Side-chain changes in a nanobody designed against a Halomonas antitoxin

The target was an MbcA/ParS/Xre antitoxin family protein from an unclassified Halomonas.

Target sequence: MLSSTAPITEVDEKPAAVVLGDAVASAASDLGLSQEEVKAIIGRHRTSTSRTGIAPGSKAGELSLLLVRTHRALGSIVGWDVELMRHWIDTPNTGLGGDRPRHLLRAVEGMTRVVHYLEDTQARP

Starting nanobody, numbered sequentially along the chain: QVQLQESGGGLVQAGGSLRLSCAASGTTSSILAMGWYRQAPGKEREFVATISSDGRTGYADSVKGRFTISRDNAKNTVYLQMNSLKPEDTAVYYCAVIYLTGGLTVYWGQGTQVTVSS

Computed backbone of the complex, before any changes:
């Protein structure tokens, strides 16, 4: 049997699953989320970036995208100041029914409320 | 509750410098951070620089080393020193004041135009 010997061009792009896993790890670090909290939020270990990442089309991938959106929206508002991010995550928020955003992130409904709250704040002129 | 007045924008040649100022008035006792954002035509508003009430600073990668944010706490005024300006820095620059009490509230200024000609 003959195999093709066509030249192989090296590609620097990471697979989408690894990119998403890396983004979740970065978000968790900046927001001060423990491994247990990340596991609860996306249903998986945050260390999945070390091997296979998080498939974007999976349930964990969809939840991961919401967490990454949360991180990017909050960061853009507070100038990527990690102490301000962590303070906000842990502070009861009257605009979110008096809950801490950290607590709301545990369920998809809560994450969606947090993301929309932040994106609405970010969009105002 | 808070009124913001930006100043210091204008037209400048590439390589030049400008200093933006933003004075906050009204109910200012709860301000946790002040910052600068910018928006070029057809683009989303982007973060430029922030300074917290205790002096921590943050910068966008695109401006590090060229821009310096500083603050006069007694006057509730933030400054943005912009050096080595490039045409890509052309934008409306918005001052922002960030409160974290009871939520996340941002007050925006009306903006000041910065135009960098080549």
């Amino acid at each position: 049997m003959l195999s093709s010997t066509a030249p192989i061009t090296e590609v620097d792009e990471k697979p989408a699953a690894v990119v998403l896993g890396d983004a979740v790890a970065s978000a968790a670090s900046d927001l001060g989320l423990s491994q247990e909290e990340v596991k609860a939020i996306i249903g998986r270990h945050r260390t999945s970036t070390s091997r296979t990442g998080i498939a974007p089309g999976s349930k964990a991938g969809e939840l991961s995208l919401l967490l990454v959106r949360t991180h990017r929206a909050l960061g853009s508002i507070v100038g990527w100041d990690v102490e301000l991010m962590r303070h906000w995550i842990d502070t009861p928020n009257t605009g979110l029914g008096g809950d801490r955003p950290r607590h709301l992130l545990r369920a998809v409904e809560g994450m969606t409320r947090v993301v929309h709250y932040l994106e609405d704040t970010q969009a105002r002129p | 509750q808070v009124q913001l007045q930006e100043s210091g924008g204008g037209l400048v040649q590439a390589g030049g410098s400008l200093r933006l100022s933003c004075a906050a008035s009204g109910t200012t006792s709860s301000i946790l951070a002040m910052g600068w954002y910018r928006q070029a035509p057809g683009k989303e508003r982007e973060f430029v620089a922030t300074i917290s009430s205790d002096g921590r600073t943050g910068y966008a990668d695109s401006v590090k080393g060229r821009f310096t944010i500083s603050r006069d706490n007694a006057k509730n005024t933030v400054y943005l020193q912009m050096n080595s300006l490039k045409p890509e820095d052309t934008a409306v620059y918005y001052c922002a004041v960030i409160y974290l009490t009871g939520g996340l509230t941002v007050y925006w200024g009306q903006g000041t135009q910065v135009t960098v000609s080549s």

All structures and outcomes here came from computational prediction, and no binding was measured.

1. The first mutant carried S52W in the binder's CDR2, where serine had only grazed target D81. It scored far below the starting design, and no reliable pose emerged. A bulky indole may have been hard to accommodate beside this acidic part of the target.

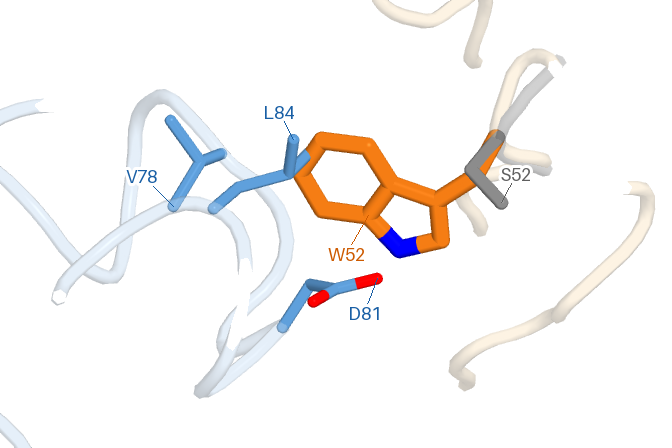
S52W overlaid on the starting pose near target V78, D81 and L84, with the old side chain gray, the new one orange and target residues blue. Each close-up shows one of several predicted models, with close polar atoms joined by dashes; some don't hold up in repeat predictions, and the text doesn't count them.

2. R56K in CDR2 was combined with G103D in CDR3. The arginine had formed salt bridges with target D81 and E83, while the glycine had brushed target W88, N93 and Y117. Predicted affinity was lower, and the binder's placement was uncertain. Lysine kept the positive charge but offered fewer hydrogen-bonding options than arginine, although either change could have been responsible.

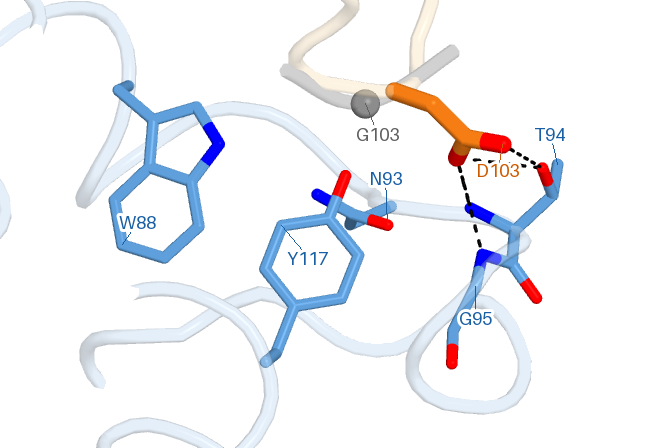
G103D beside target W88, N93, T94, G95 and Y117.

3. R56L replaced the same salt-bridging arginine, and L104R replaced a CDR3 leucine that lay against target I77 and W88 and hydrogen-bonded through its backbone to target Y117. The mutant scored far below the start, without a dependable pose. Both changes looked chemically mismatched: one removed a positive charge from an acidic patch, and the other put one among hydrophobic side chains.

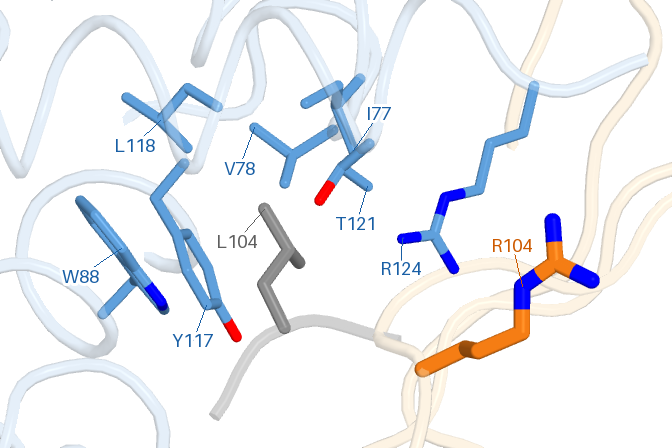
L104R overlaid on the starting pose, among target I77, V78, W88 and Y117.

4. G58S and G103S turned two binder glycines into serines. G58, in CDR2, had lightly touched target G79, and G103 had been just within reach of target W88, N93 and Y117. Predicted affinity was much lower. With no trustworthy pose, there were no contacts to explain why such small additions cost so much.

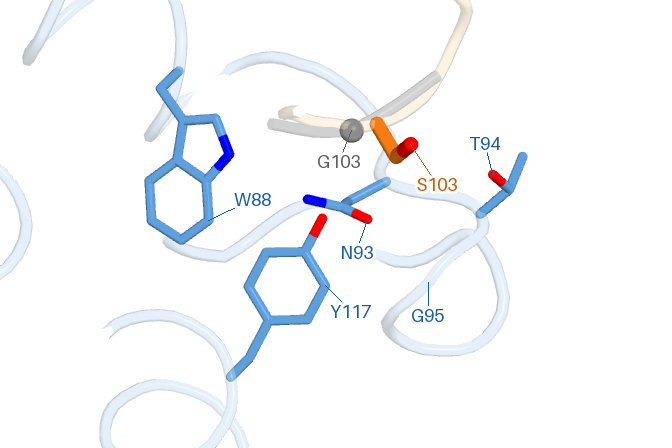
G103S near target W88, N93, T94 and Y117.

5. R56V removed the arginine paired with target D81 and E83, while L104I rearranged the side chain resting on target I77 and W88. This mutant fell far below the start and could not be placed reliably. Losing the salt bridges was a plausible cause, though isoleucine's branch near the backbone may also have fitted poorly.

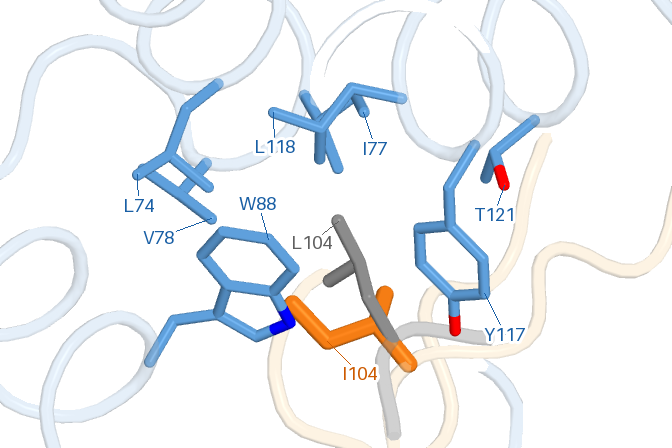
L104I among target I77, V78, W88 and Y117.

6. G58N was paired with L100W in CDR3. The glycine had skimmed target G79, and the leucine had rested on target H87. The mutant scored above the start and became the current lead, carrying both changes forward. Binder N58 lightly touched target G79, W80 and D81, W100 lay against target W88 and T91, and binder L104 gained contact with target V78. The broad indole probably covered this surface better than leucine, but its contribution was not isolated.

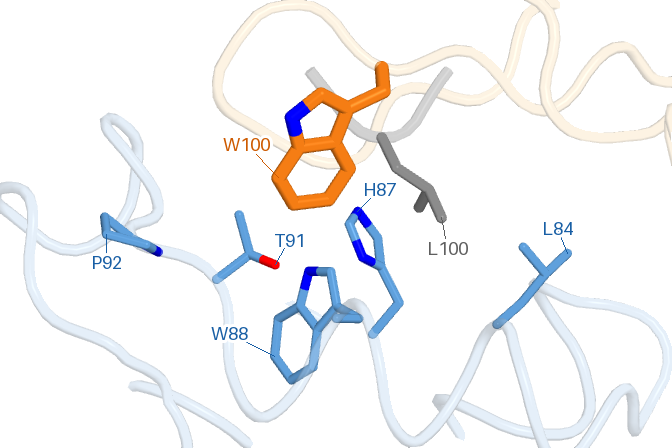
L100W with target H87, W88, T91 and P92.

7. L32W enlarged a CDR1 residue that lay on target L84, and S52N replaced the serine at the edge of target D81. The mutant scored about level with the current lead, which was retained. Binder W32 reached target H87 as well as L84, N52 hydrogen-bonded to target D81, and binder L104 picked up target Y117. However, binder I98 and L104 both lost contact with target V78, so gains and losses may have cancelled.

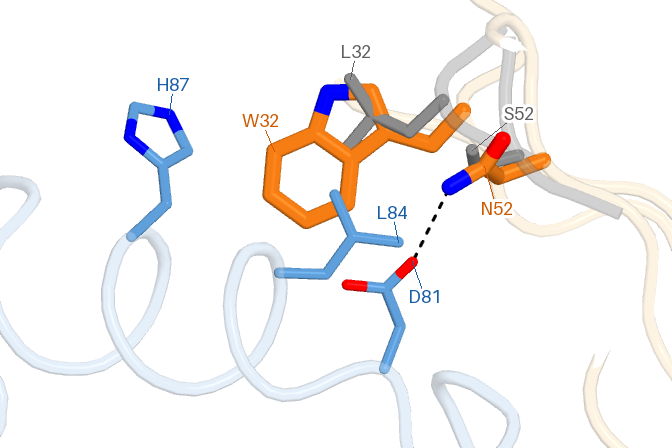
L32W and S52N near target D81, L84 and H87.

8. R56L was tried with W100F. In the current lead, the arginine bridged to target D81 and lay against E83, and the tryptophan covered target W88 and T91. Predicted affinity was far lower, and no credible pose was found. The smaller ring may have contributed, but the result resembled those of the earlier mutants that left position 56 uncharged.

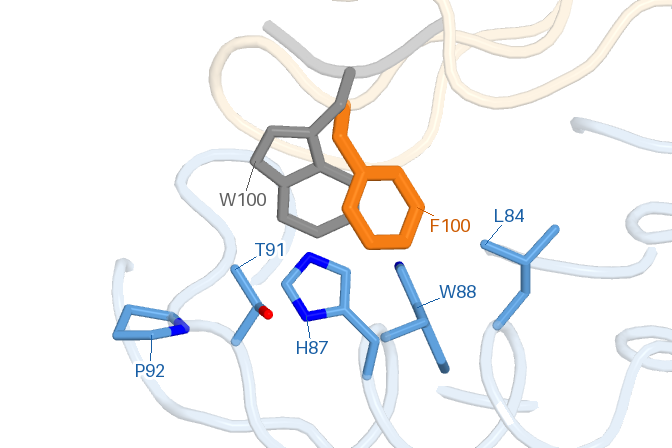
W100F near target H87, W88 and T91.

9. S52G and R56M altered both CDR2 residues facing target D81, removing the serine's faint contact and the arginine's charge. The mutant scored far below the current lead, with its pose unresolved. Methionine was long and flexible but could not form a salt bridge, which suggested that reach alone was insufficient at position 56.

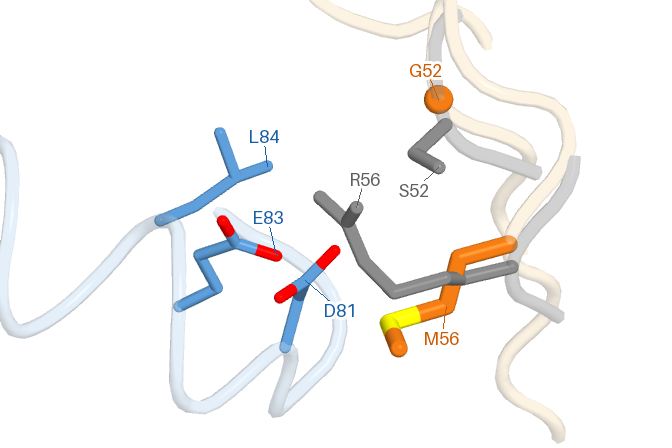
R56M and S52G facing target D81, E83 and L84.

10. G103E was tested alone, at a binder position that had marginal contact with target N93, T94 and Y117. Predicted affinity was higher, and this mutant became the current lead. The glutamate itself only brushed those residues and target G95, but binder W100 gained packing against target N93, and binder L104 against target Y117. The benefit may have been indirect, through a better-seated CDR3. The contacts did not explain the contrast with aspartate and serine, both of which had been tested alongside other changes.

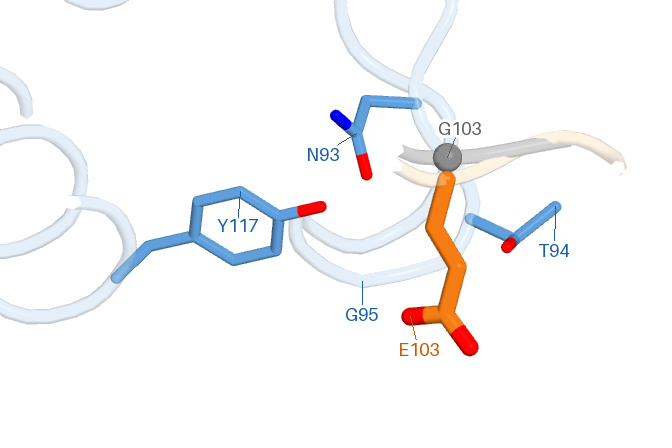
G103E beside target N93, T94, G95 and Y117.

11. A33L in CDR1 was combined with T50G in CDR2. The alanine had scarcely reached target L84, whereas the threonine had packed against target G79 and hydrogen-bonded to its backbone. The pair scored above the current lead, and both changes were kept. Binder L33 settled onto target V78 and L84, while G50 made no lasting contact. Binder I98 gained target I77, although binder L104 lost its packing on target I77 and Y117. The added hydrophobic contact probably outweighed the lost hydrogen bond, and glycine may have made room for the leucine.

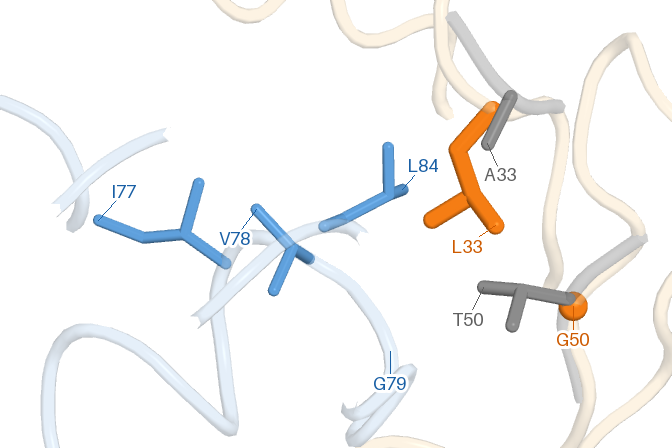
A33L and T50G near target I77, V78, G79 and L84.

12. E103R reversed the charge beside the target's N93–G95 loop. With it, L104W enlarged the leucine that lay on target W88 and made a backbone hydrogen bond to target Y117. Predicted affinity was lower than for the current lead. Binder R103 rested on target T94, and W104 spread over target V78, L84, H87 and W88 while keeping the backbone bond. Yet binder W100 lost target W88, framework F47 lost target W80, and framework Y37 lost its hydrogen bond to target S76. The larger ring may have made its contacts by displacing others.

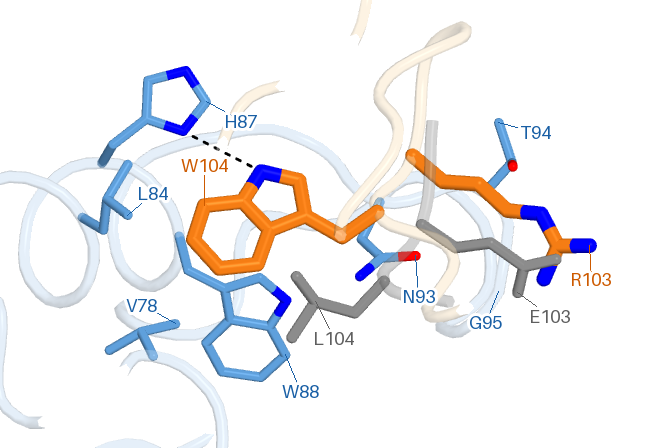
L104W and E103R with target V78, L84, H87, W88 and T94.

13. R56K was next tested by itself. The arginine had packed against target D81 and E83, with a salt bridge to D81. The mutant scored below the current lead. Lysine preserved that bridge but no longer lay on target E83, and binder L33 lost contact with target L84. This isolated change suggested that arginine's broad, flat guanidinium group mattered in addition to its charge.

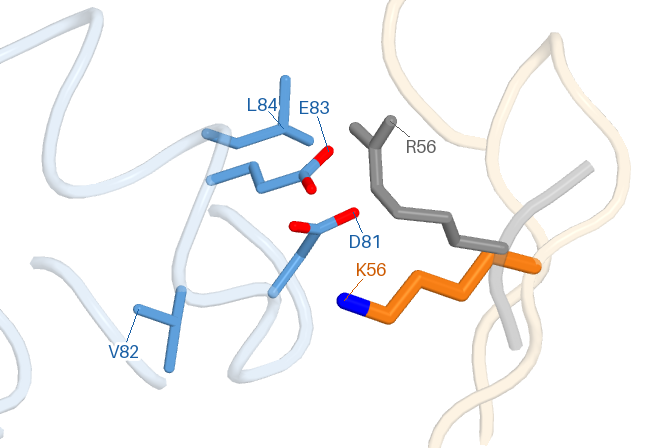
R56K facing target D81, E83 and L84.

14. S52K put a positive charge where the binder's serine had only grazed target D81. Predicted affinity was lower. The lysine formed salt bridges with target D81 and E83 and touched target L84, and binder N58 gained hydrogen bonds to the backbone of target G79 and W80. However, binder R56 lost both its bridge to D81 and its packing on E83, and binder L33 came away from L84. The lysine apparently competed with the arginine for the same acidic patch.

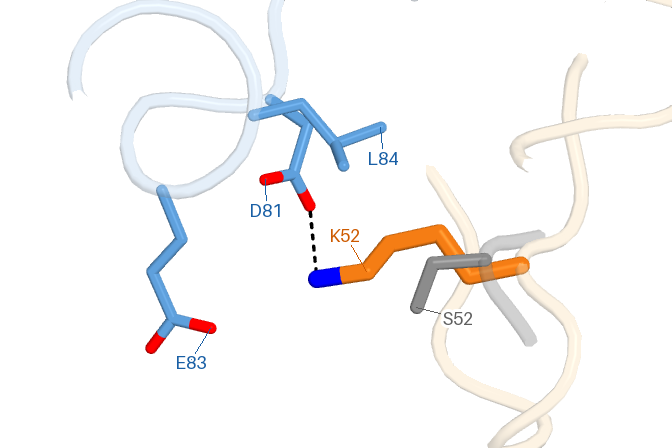
S52K with target D81, E83 and L84.

15. I98A shortened a CDR3 side chain that rested on target I77. The mutant scored above the current lead and replaced it. Alanine still touched I77, while binder L33 gained target G79 and framework R45 hydrogen-bonded to the backbone of target Q122. Framework Y37 gained packing on target S76 but lost its hydrogen bond to the I77 backbone. Removing bulk probably let the surrounding binder surface settle more closely.

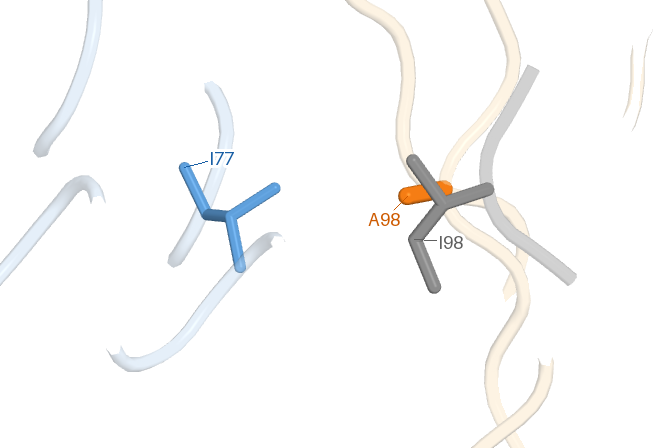
I98A against target I77.

16. G102S and L104F changed two CDR3 residues. The glycine had hydrogen-bonded through its backbone to target T94, and the leucine had nestled against target I77, W88 and Y117. Predicted affinity was far lower than for the current lead. Binder S102 kept the bonds to T94, and F104 kept its backbone bond to Y117 but traded packing on that residue for target V78. The contacts of binder L33 with target G79, R45 with target Q122, and A98 with target I77 disappeared. Extra bulk may have undone the close fit, though the two changes could not be separated.

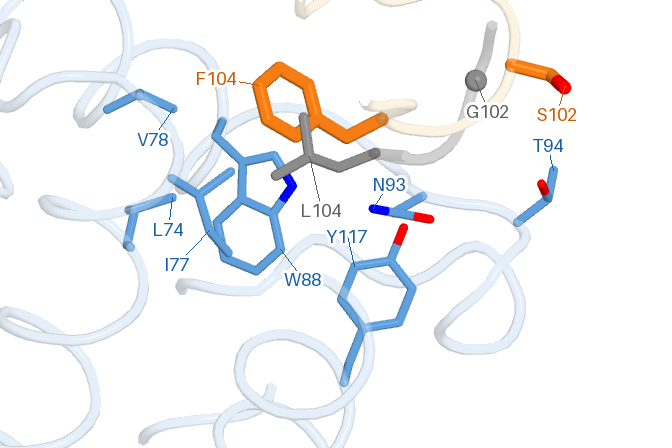
L104F and G102S with target I77, V78, W88, T94 and Y117.

17. L33M replaced the binder leucine lying across target V78, G79 and L84. Predicted affinity was essentially unchanged, and the current lead stayed. Methionine kept V78 and L84 but not G79, suggesting that either medium-sized hydrophobic side chain could serve here.

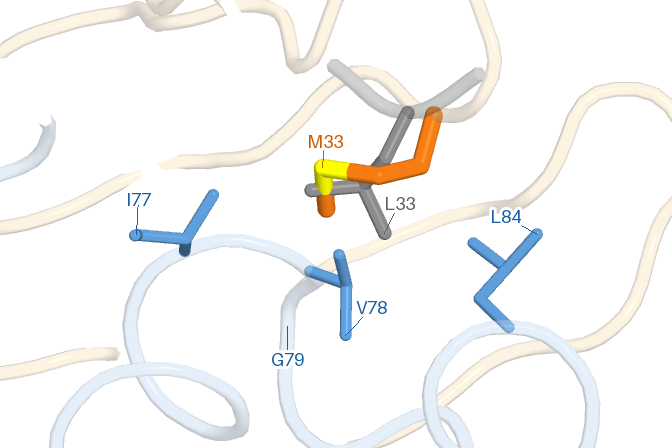
L33M near target V78, G79 and L84.

18. W100I and V106I placed two isoleucines in CDR3. The tryptophan had covered target W88, T91 and N93, and the valine had packed against target I77 and T121. The mutant scored below the current lead. Binder I100 touched target H87 and W88 but not T91 or N93, and I106 only grazed the valine's former partners. Binder A98 also lost target I77, and binder R45 its bond to target Q122. Reduced coverage at 100 and a poorer fit at 106 may both have contributed.

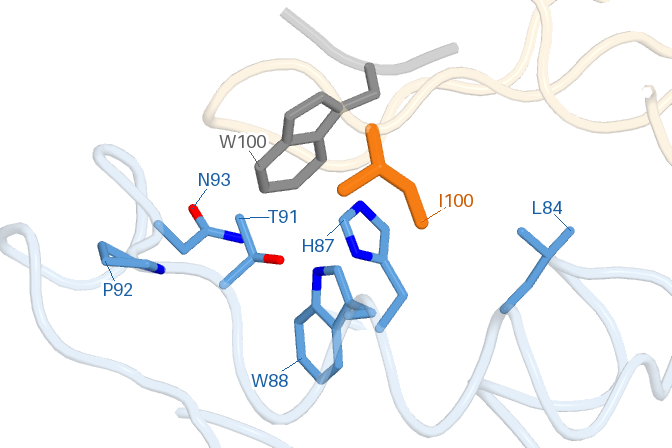
W100I with target H87, W88, T91 and N93.

The best design overall was mutant 15, which carried A33L, T50G, G58N, I98A, L100W and G103E. It scored far above the start, and its interface was predicted with confidence.

Final sequence: QVQLQESGGGLVQAGGSLRLSCAASGTTSSILLMGWYRQAPGKEREFVAGISSDGRTNYADSVKGRFTISRDNAKNTVYLQMNSLKPEDTAVYYCAVAYWTGELTVYWGQGTQVTVSS

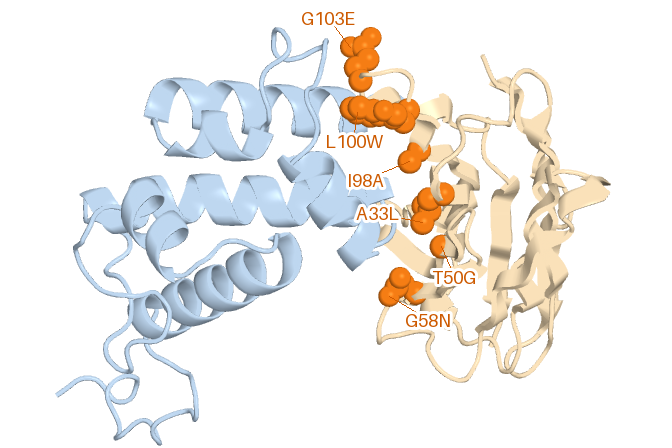
The final complex, with the target pale blue, the binder pale orange and side chains that differ from the start shown as orange spheres.

For this target, the predictions favored close hydrophobic packing flanked by polar anchors. On the binder, that meant leucine or methionine at 33 over target V78 and L84, a small alanine at 98 against target I77, and V106 against target I77 and T121. W100 covered target W88, T91 and N93, and L104 fitted against target I77, W88 and Y117. Arginine was preferred at 56 for target D81 and E83, and glutamate at 103, while the backbone of G102 held target T94. The framework also contributed, with Y37 on target S76, E44 paired with target R72, R45 bonded to target Q122, F47 on target G79 and W80, and W108 on target R124 and P125.

The predictions argued against replacing binder R56 or putting tryptophan or a competing lysine at 52. Mutants that replaced W100, L104 or V106 also scored lower, although each carried a second change. New contacts were generally a poor bargain when they displaced existing ones.